# A minibinder at the surface of a Selaginella methyltransferase

A methionine stands out on a strand of this methyltransferase from *Selaginella moellendorffii*, where both a helix and a loop of a 63-residue minibinder met it. All structures and binding outcomes described here were computed with a model, and none was measured.

Target sequence: MAGLKFPASLNKLSDQDKAPLLEPRTVHKLLRVMGGKNNGKKLLSPNDSSVRPMMEVVRGAVFNMLQARGGYTGGLPPGKWLDLYSGTGSVGIEALSRGCLAAHFIEMDPWVISKVLKPNLDATNYTEQSVVHMLKVETYLEKQATNPKAEVFDYISVTPPYEAVHYPTLMEQLSTSPLVGDYTYVIVEYPLKSKDEMPEACGPLAKIVDRRYGRTHLAVYGPNP

Starting binder sequence: MKPKSERDAQQMFVMTAAKLRFLESGADTRNMSFEDDDLKELTPEQYKEYLKRNLEKLKKILE

Computed backbone of the complex, before any changes:
Amino acid sequence: MAGLKFPASLNKLSDQDKAPLLEPRTVHKLLRVMGGKNNGKKLLSPNDSSVRPMMEVVRGAVFNMLQARGGYTGGLPPGKWLDLYSGTGSVGIEALSRGCLAAHFIEMDPWVISKVLKPNLDATNYTEQSVVHMLKVETYLEKQATNPKAEVFDYISVTPPYEAVHYPTLMEQLSTSPLVGDYTYVIVEYPLKSKDEMPEACGPLAKIVDRRYGRTHLAVYGPNP
Amino acid sequence: MKPKSERDAQQMFVMTAAKLRFLESGADTRNMSFEDDDLKELTPEQYKEYLKRNLEKLKKILE
Repeated sequence: MAGLKFPASLNKLSDQDKAPLLEPRTVHKLLRVMGGKNNGKKLLSPNDSSVRPMMEVVRGAVFNMLQARGGYTGGLPPGKWLDLYSGTGSVGIEALSRGCLAAHFIEMDPWVISKVLKPNLDATNYTEQSVVHMLKVETYLEKQATNPKAEVFDYISVTPPYEAVHYPTLMEQLSTSPLVGDYTYVIVEYPLKSKDEMPEACGPLAKIVDRRYGRTHLAVYGPNP
Repeated sequence: MKPKSERDAQQMFVMTAAKLRFLESGADTRNMSFEDDDLKELTPEQYKEYLKRNLEKLKKILE
């Protein structure tokens, strides 16, 4: 666009890579928290396809499975959730609603953070239990790999945009990450075309679920029996 | 700050500019973490100035 003071070579980047600088978008309230303290609370979501939140039925199924494996009635065991590619924050917010003590949200798009994610955290009163990291997931994982103070997460959700991620590379980063411990659950949403690329393990964790939900596939990596 | 490629420099520029715009917009920064932890001792004004200097360096690399 005329009048921008950015280097012309930025035009070589895809729209996805330029997204943090693109024009403002609009929002609507199509999502809701499916269980826990905030059951039924509506969440903001962008009107366009730039953010693809996990479907409510899939999110409900994931959290019900995690609660059953944790042995707690009425909620998740207390723990720390890492929401990679967090977008609206629906997954991390669901975790907090169901009993997680803290959540970290990795989101690179400042518009999504300011107009969607942070407002959703405020509306659910989870701002104080949350940390929002404004950077790419791959960069976050790389930096944590050399961080001597890195702490294990109890749960990690991985919901990247279609076409944005090479799953073997991402899963290798997770497999060697200090953020993944022996008792971590890693939940990965992936497209059908990546099914044969999904590993049978993630670091110390085994693939305990691999299931189709419509156009979306879900792999869960968890503690070995 | 040394980009590994022209594409890396382009992506670093976009993210640095986005951080600066976010901070200049007056957006809520409570409970946020930015990628460079060695800069946590800077005031918000000092951090903005650091980002501006980095943008100029990246701009020259991308000329």

That methionine was the target's Met134. The binder's first helix ran from it toward the target's Pro20, Leu21 and Leu10, while the following loop paired with the strand's backbone. A second binder helix reached the target's Pro7. Each mutant was built from the best design so far and compared with it.

## The methionine patch and the second helix

The first mutant combined K19Q and F22R. The binder's Lys19 had rested on the target's Met134, and Phe22 on the target's Pro110, Ile113 and Met134. Predicted affinity decreased sharply, and the model could not place the binder reliably. Arginine was probably ill suited to this nonpolar patch, although the two substitutions could not be separated.

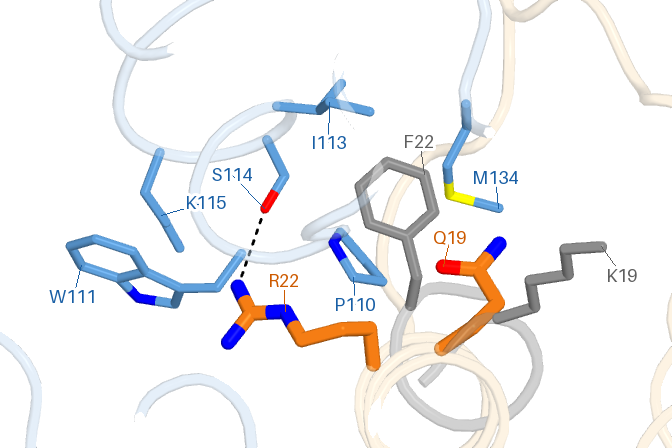
F22R and K19Q near the target's Pro110, Ile113 and Met134, with old side chains gray, new ones orange and target residues blue. These views use one predicted model apiece and draw its polar contacts as dashes; some don't hold up in repeat predictions, and the text doesn't count them.

L39G altered a binder loop residue with no lasting target contact, and K59E replaced a second-helix lysine lying against the target's Pro7. This mutant was expected to be a much stronger binder, and both substitutions were kept. Neither new residue held a steady contact, but the binder's Asn31 and Asp36 gained hydrogen bonds to the target's Lys118 and Lys143, while two salt bridges disappeared. The loop may have settled differently, though the contacts did not clearly explain the gain.

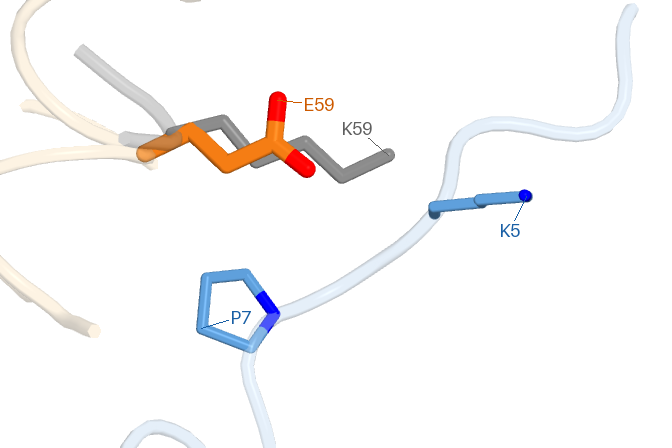
K59E beside the target's Lys5 and Pro7.

F22W enlarged the ring that now covered the target's Pro110, Ile113, Ser114 and Met134. Predicted affinity was essentially unchanged, and phenylalanine stayed. Tryptophan retained all these partners except Ile113, suggesting that either aromatic ring could fill the patch.

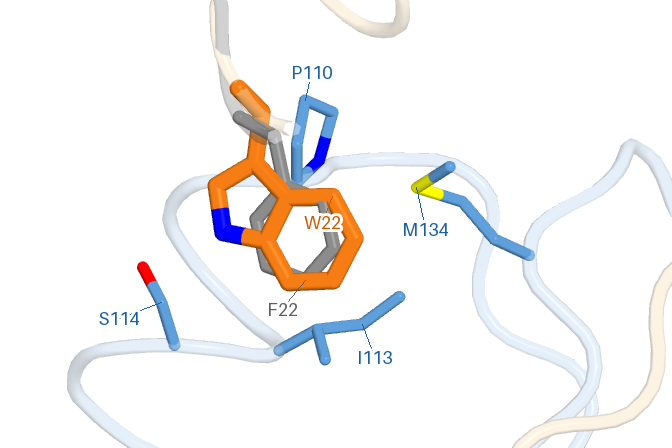
F22W with the target's Pro110, Ile113, Ser114 and Met134.

The binder's Leu23, on the first helix, had no regular partner on the target. With L23M, predicted affinity increased, and the substitution was carried forward. The new side chain reached the target's Met134, probably because an unbranched, flexible methionine could extend to nonpolar surface that leucine missed.

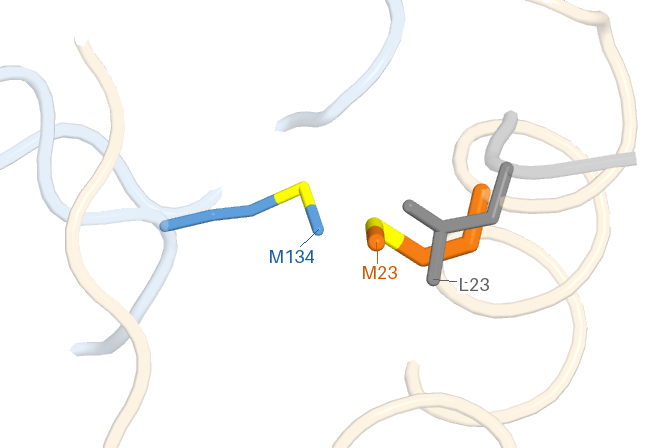
L23M and the target's Met134.

K19L was paired with the reversal E59K. In the best design so far, Lys19 lay against the target's Pro110 and Met134, and Glu59 had come to touch its Pro7. A much weaker binder was expected, so neither change was kept. Leu19 held only Met134, and Lys59 merely grazed the target's Lys5 and Pro7. Leucine may have lacked lysine's reach, or restoring a positive charge near Lys5 may have been unfavorable.

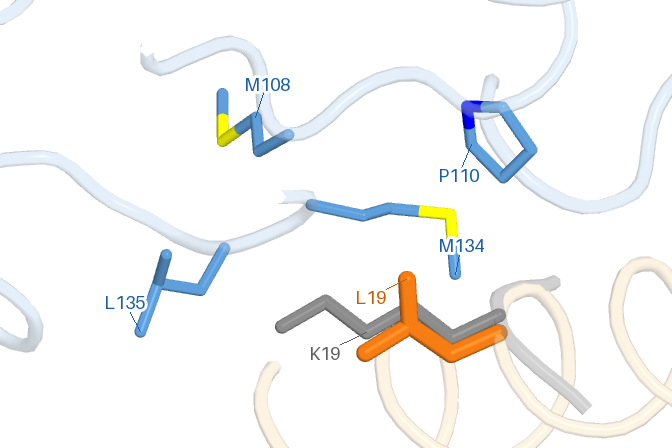
K19L among the target's Met108, Pro110, Met134 and Leu135.

## The first helix and the target's N-terminal region

R7H and Q10W came together. The binder's Arg7 had formed a salt bridge with the target's Asp17, while Gln10 hydrogen-bonded to the backbone of the target's Ser9 and leaned on its Leu10 and Leu13. Predicted affinity held steady, and the pair was set aside. His7 made only faint contact, whereas Trp10 kept both leucines, bonded to Ser9 and added Pro7. Extra packing may have offset the lost salt bridge, or neither may have mattered much.

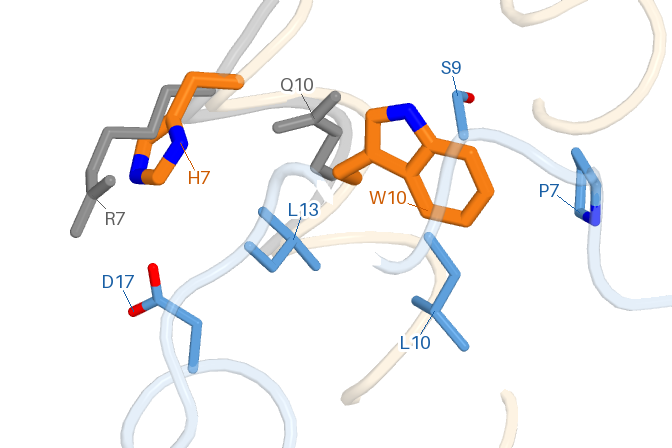
Q10W and R7H with the target's Pro7, Ser9, Leu10, Leu13 and Asp17.

Another mutant carried V14L and N31E. The binder's Val14 had nestled among the target's Leu10, Lys18, Pro20 and Leu21. In the loop, Asn31 hydrogen-bonded to the target's Lys118, touched Thr127 and paired backbones with Val132. Predicted affinity decreased greatly, and the mutant was dropped. Glu31 lost the Lys118 bond, Leu14 shifted toward the target's Phe6 and Leu13, and the binder's Met15 and Ala18 left Pro20. The larger leucine plausibly displaced the helix, though it was never tested alone.

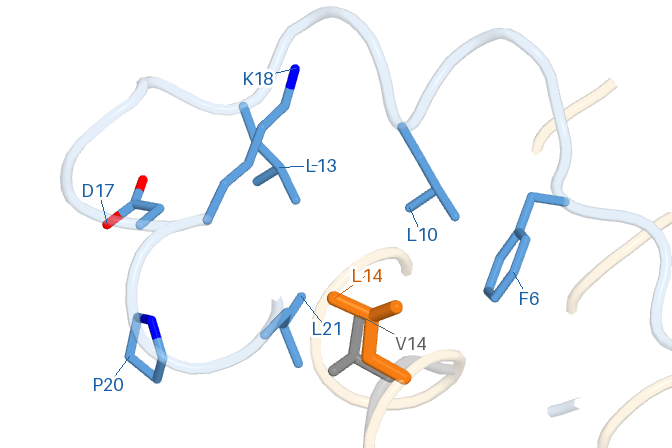
V14L among the target's Phe6, Leu10, Leu13, Lys18, Pro20 and Leu21.

## The loop along the target's strand

A27I and E35T both lay in the binder's loop, where Ala27 had no persistent contact and Glu35 bonded through its backbone to the target's Lys143. The result was expected to be a stronger binder and became the best design so far. Ile27 packed against the target's Ser114 and Lys118, and Thr35 added a second hydrogen bond to Lys143, although the binder's Met23 slipped off Met134. Either the added nonpolar cover or the new polar contact could have supplied the gain.

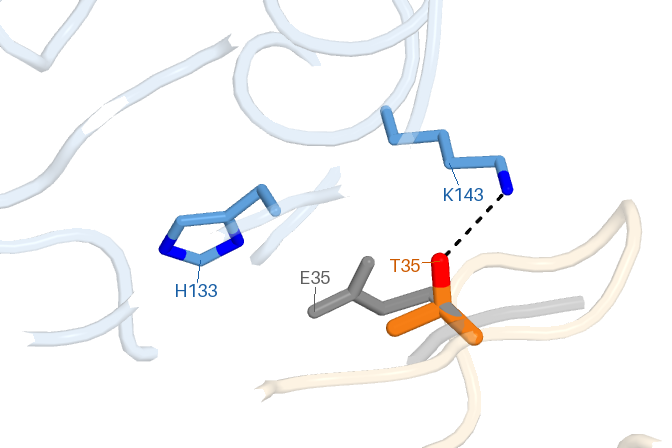
E35T beside the target's His133 and Lys143.

N31D put a charge on the side chain that had bonded to the target's Lys118 and touched Thr127. Predicted affinity scarcely moved, and asparagine was retained. Asp31 formed a salt bridge with Lys118, lost Thr127 and preserved the backbone pairing with Val132. Near solvent, an ion pair may be worth little more than a neutral hydrogen bond.

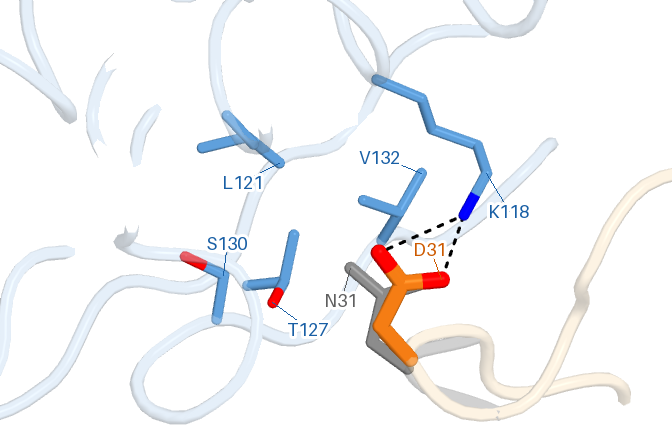
N31D with the target's Lys118, Thr127 and Val132.

## Helix and loop contacts around the rim

Q10M replaced the glutamine that met the target's Ser9, Leu10 and Leu13, and L55P replaced a second-helix leucine that just brushed the target's Leu4. There was a large decrease in predicted affinity, and both were discarded. Met10 lost the Ser9 bond and moved toward the target's Phe6, Lys18 and Leu21, while the binder's Val14 lost three partners. Pro55 made no stable contact. Proline may have distorted its helix, or methionine may have drawn the first helix out of position.

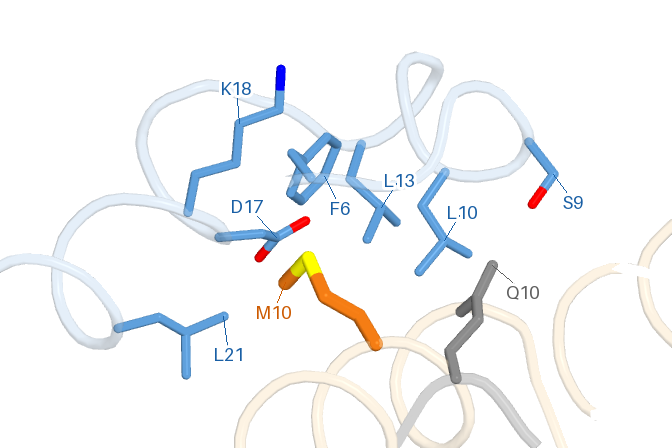
Q10M with the target's Phe6, Ser9, Leu10, Leu13, Lys18 and Leu21.

R21H removed a well-connected arginine from the first helix. It had packed against the target's Met1 and Leu21, bonded to the Leu21 backbone and formed a salt bridge with Glu23. Predicted affinity stayed level, and the change was not adopted. His21 touched only the target's Leu4, implying that the arginine's network brought little net benefit.

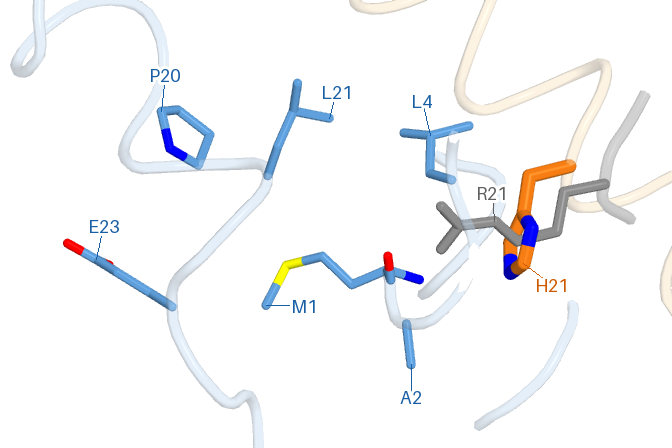
R21H near the target's Met1, Leu4, Leu21 and Glu23.

R21Q removed the same network, this time alongside K57E at a second-helix position lacking steady target contact. The mutant was expected to be neither a stronger nor a weaker binder and was left behind. Gln21 only skimmed the target's Met1 and Leu21, and Glu57 found no partner, consistent with both positions being peripheral.

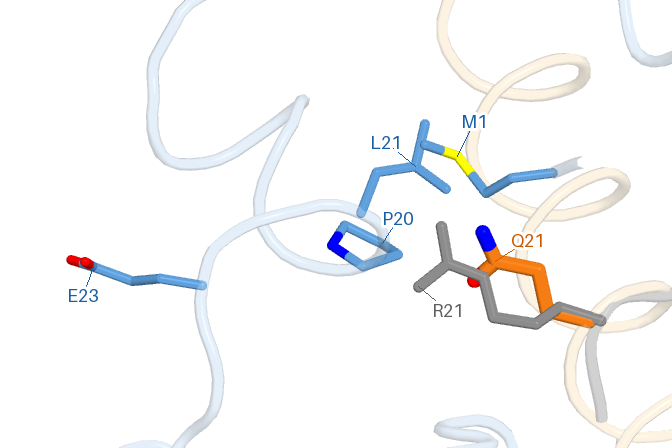
R21Q near the target's Met1, Leu21 and Glu23.

N31H and L55F introduced rings where asparagine had met the target's Lys118, Thr127 and Val132 and leucine had grazed its Leu4. Predicted affinity was much the same, so neither was retained. Phe55 settled on Leu4, and His31 traded the Lys118 bond for one to the target's Glu128. Every residue tried at binder position 31 kept the Val132 backbone pairing, which may have mattered more than the side chain.

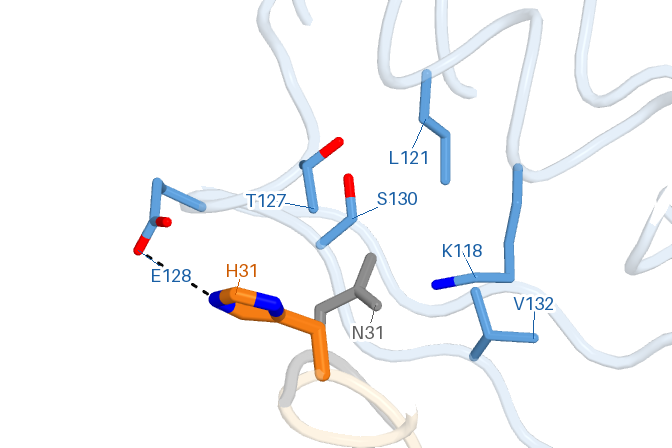
N31H with the target's Lys118, Thr127, Glu128 and Val132.

R21A cut the arginine that spanned the target's Met1, Leu21 and Glu23 back to a methyl group. No appreciable change in predicted affinity followed, and arginine remained. Ala21 touched the target's Met1 and Leu4, and the binder's Gln10 and Val14 shed some packing. The arginine's polar bonds perhaps only repaid the cost of removing water from it.

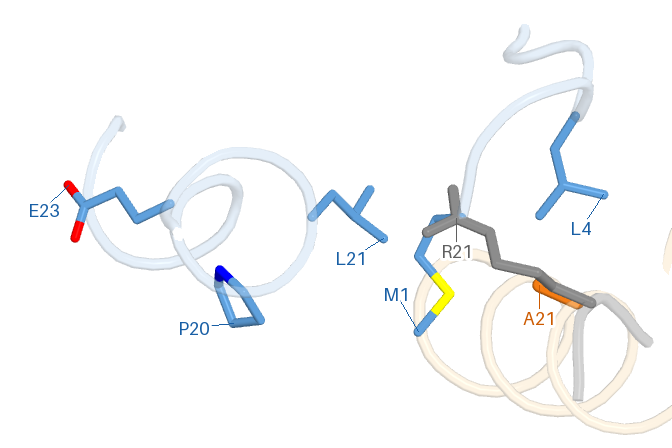
R21A near the target's Met1, Leu4, Leu21 and Glu23.

Q10D shortened and charged the side chain lying by the target's Ser9, Leu10 and Leu13. This mutant was expected to bind about equally well and was not taken further. Asp10 hydrogen-bonded to Ser9 and still touched both leucines. Glutamine, tryptophan and aspartate had all bonded to Ser9, unlike methionine, hinting that this bond mattered more than size.

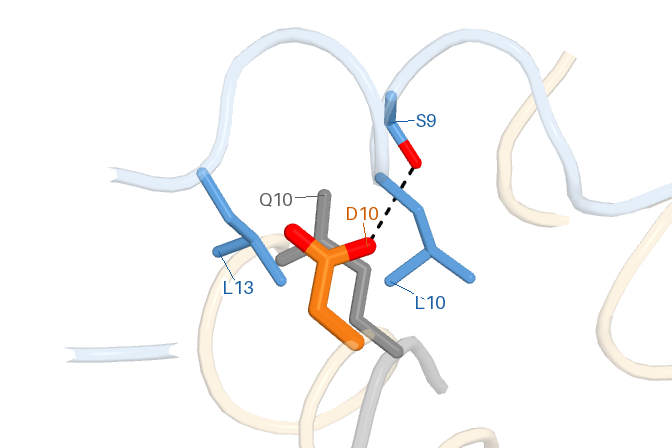
Q10D with the target's Ser9, Leu10 and Leu13.

R21Q was also tried alone, again replacing the arginine that contacted the target's Met1, Leu21 and Glu23. Predicted affinity did not shift appreciably, and the best design so far stood. Gln21 held no steady contact, further evidence that this side chain was dispensable.

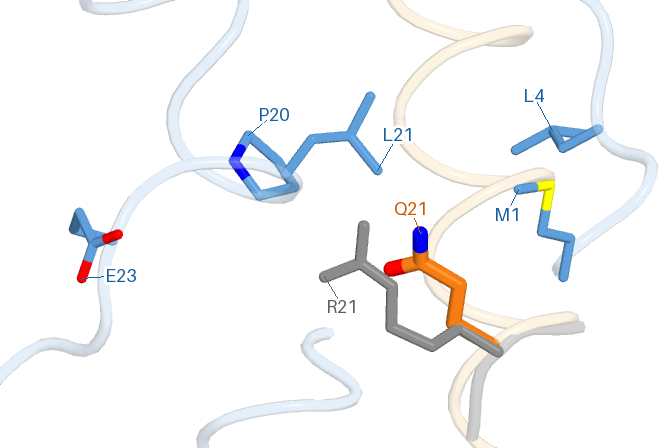
R21Q with the target's Met1, Leu4, Leu21 and Glu23.

## The interface as a whole

The best design overall carried L23M, A27I, E35T, L39G and K59E. Its interface was modelled with confidence, and it was expected to be a much stronger binder than the starting design.

Final binder sequence: MKPKSERDAQQMFVMTAAKLRFMESGIDTRNMSFTDDDGKELTPEQYKEYLKRNLEKLEKILE

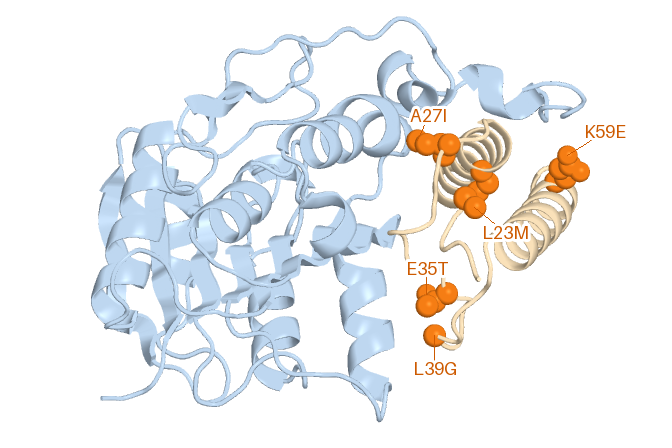
The final complex, with the target pale blue, the binder pale orange and side chains that differ from the start as orange spheres.

The predictions favored an aromatic residue at binder position 22 over the target's Pro110 and Met134, with lysine at 19 and methionine at 23 nearby. Compact Val14 suited the surface around the target's Pro20 and Leu21, and position 10 accepted varied side chains able to bond to its Ser9. In the loop, the favored arrangement paired backbone with the target's Val132 and combined nonpolar Ile27 against its Lys118 with polar Thr35 at its Lys143. Gly39 and Glu59 were favored together, for uncertain reasons, while binder positions 21 and 31 appeared tolerant.

The predictions argued against arginine at 22, glutamine or leucine at 19, leucine at 14, methionine at 10, glutamate at 31, proline at 55 and a return to lysine at 59. Each of these was tried only alongside another substitution, so the caution applied most firmly to the pairs.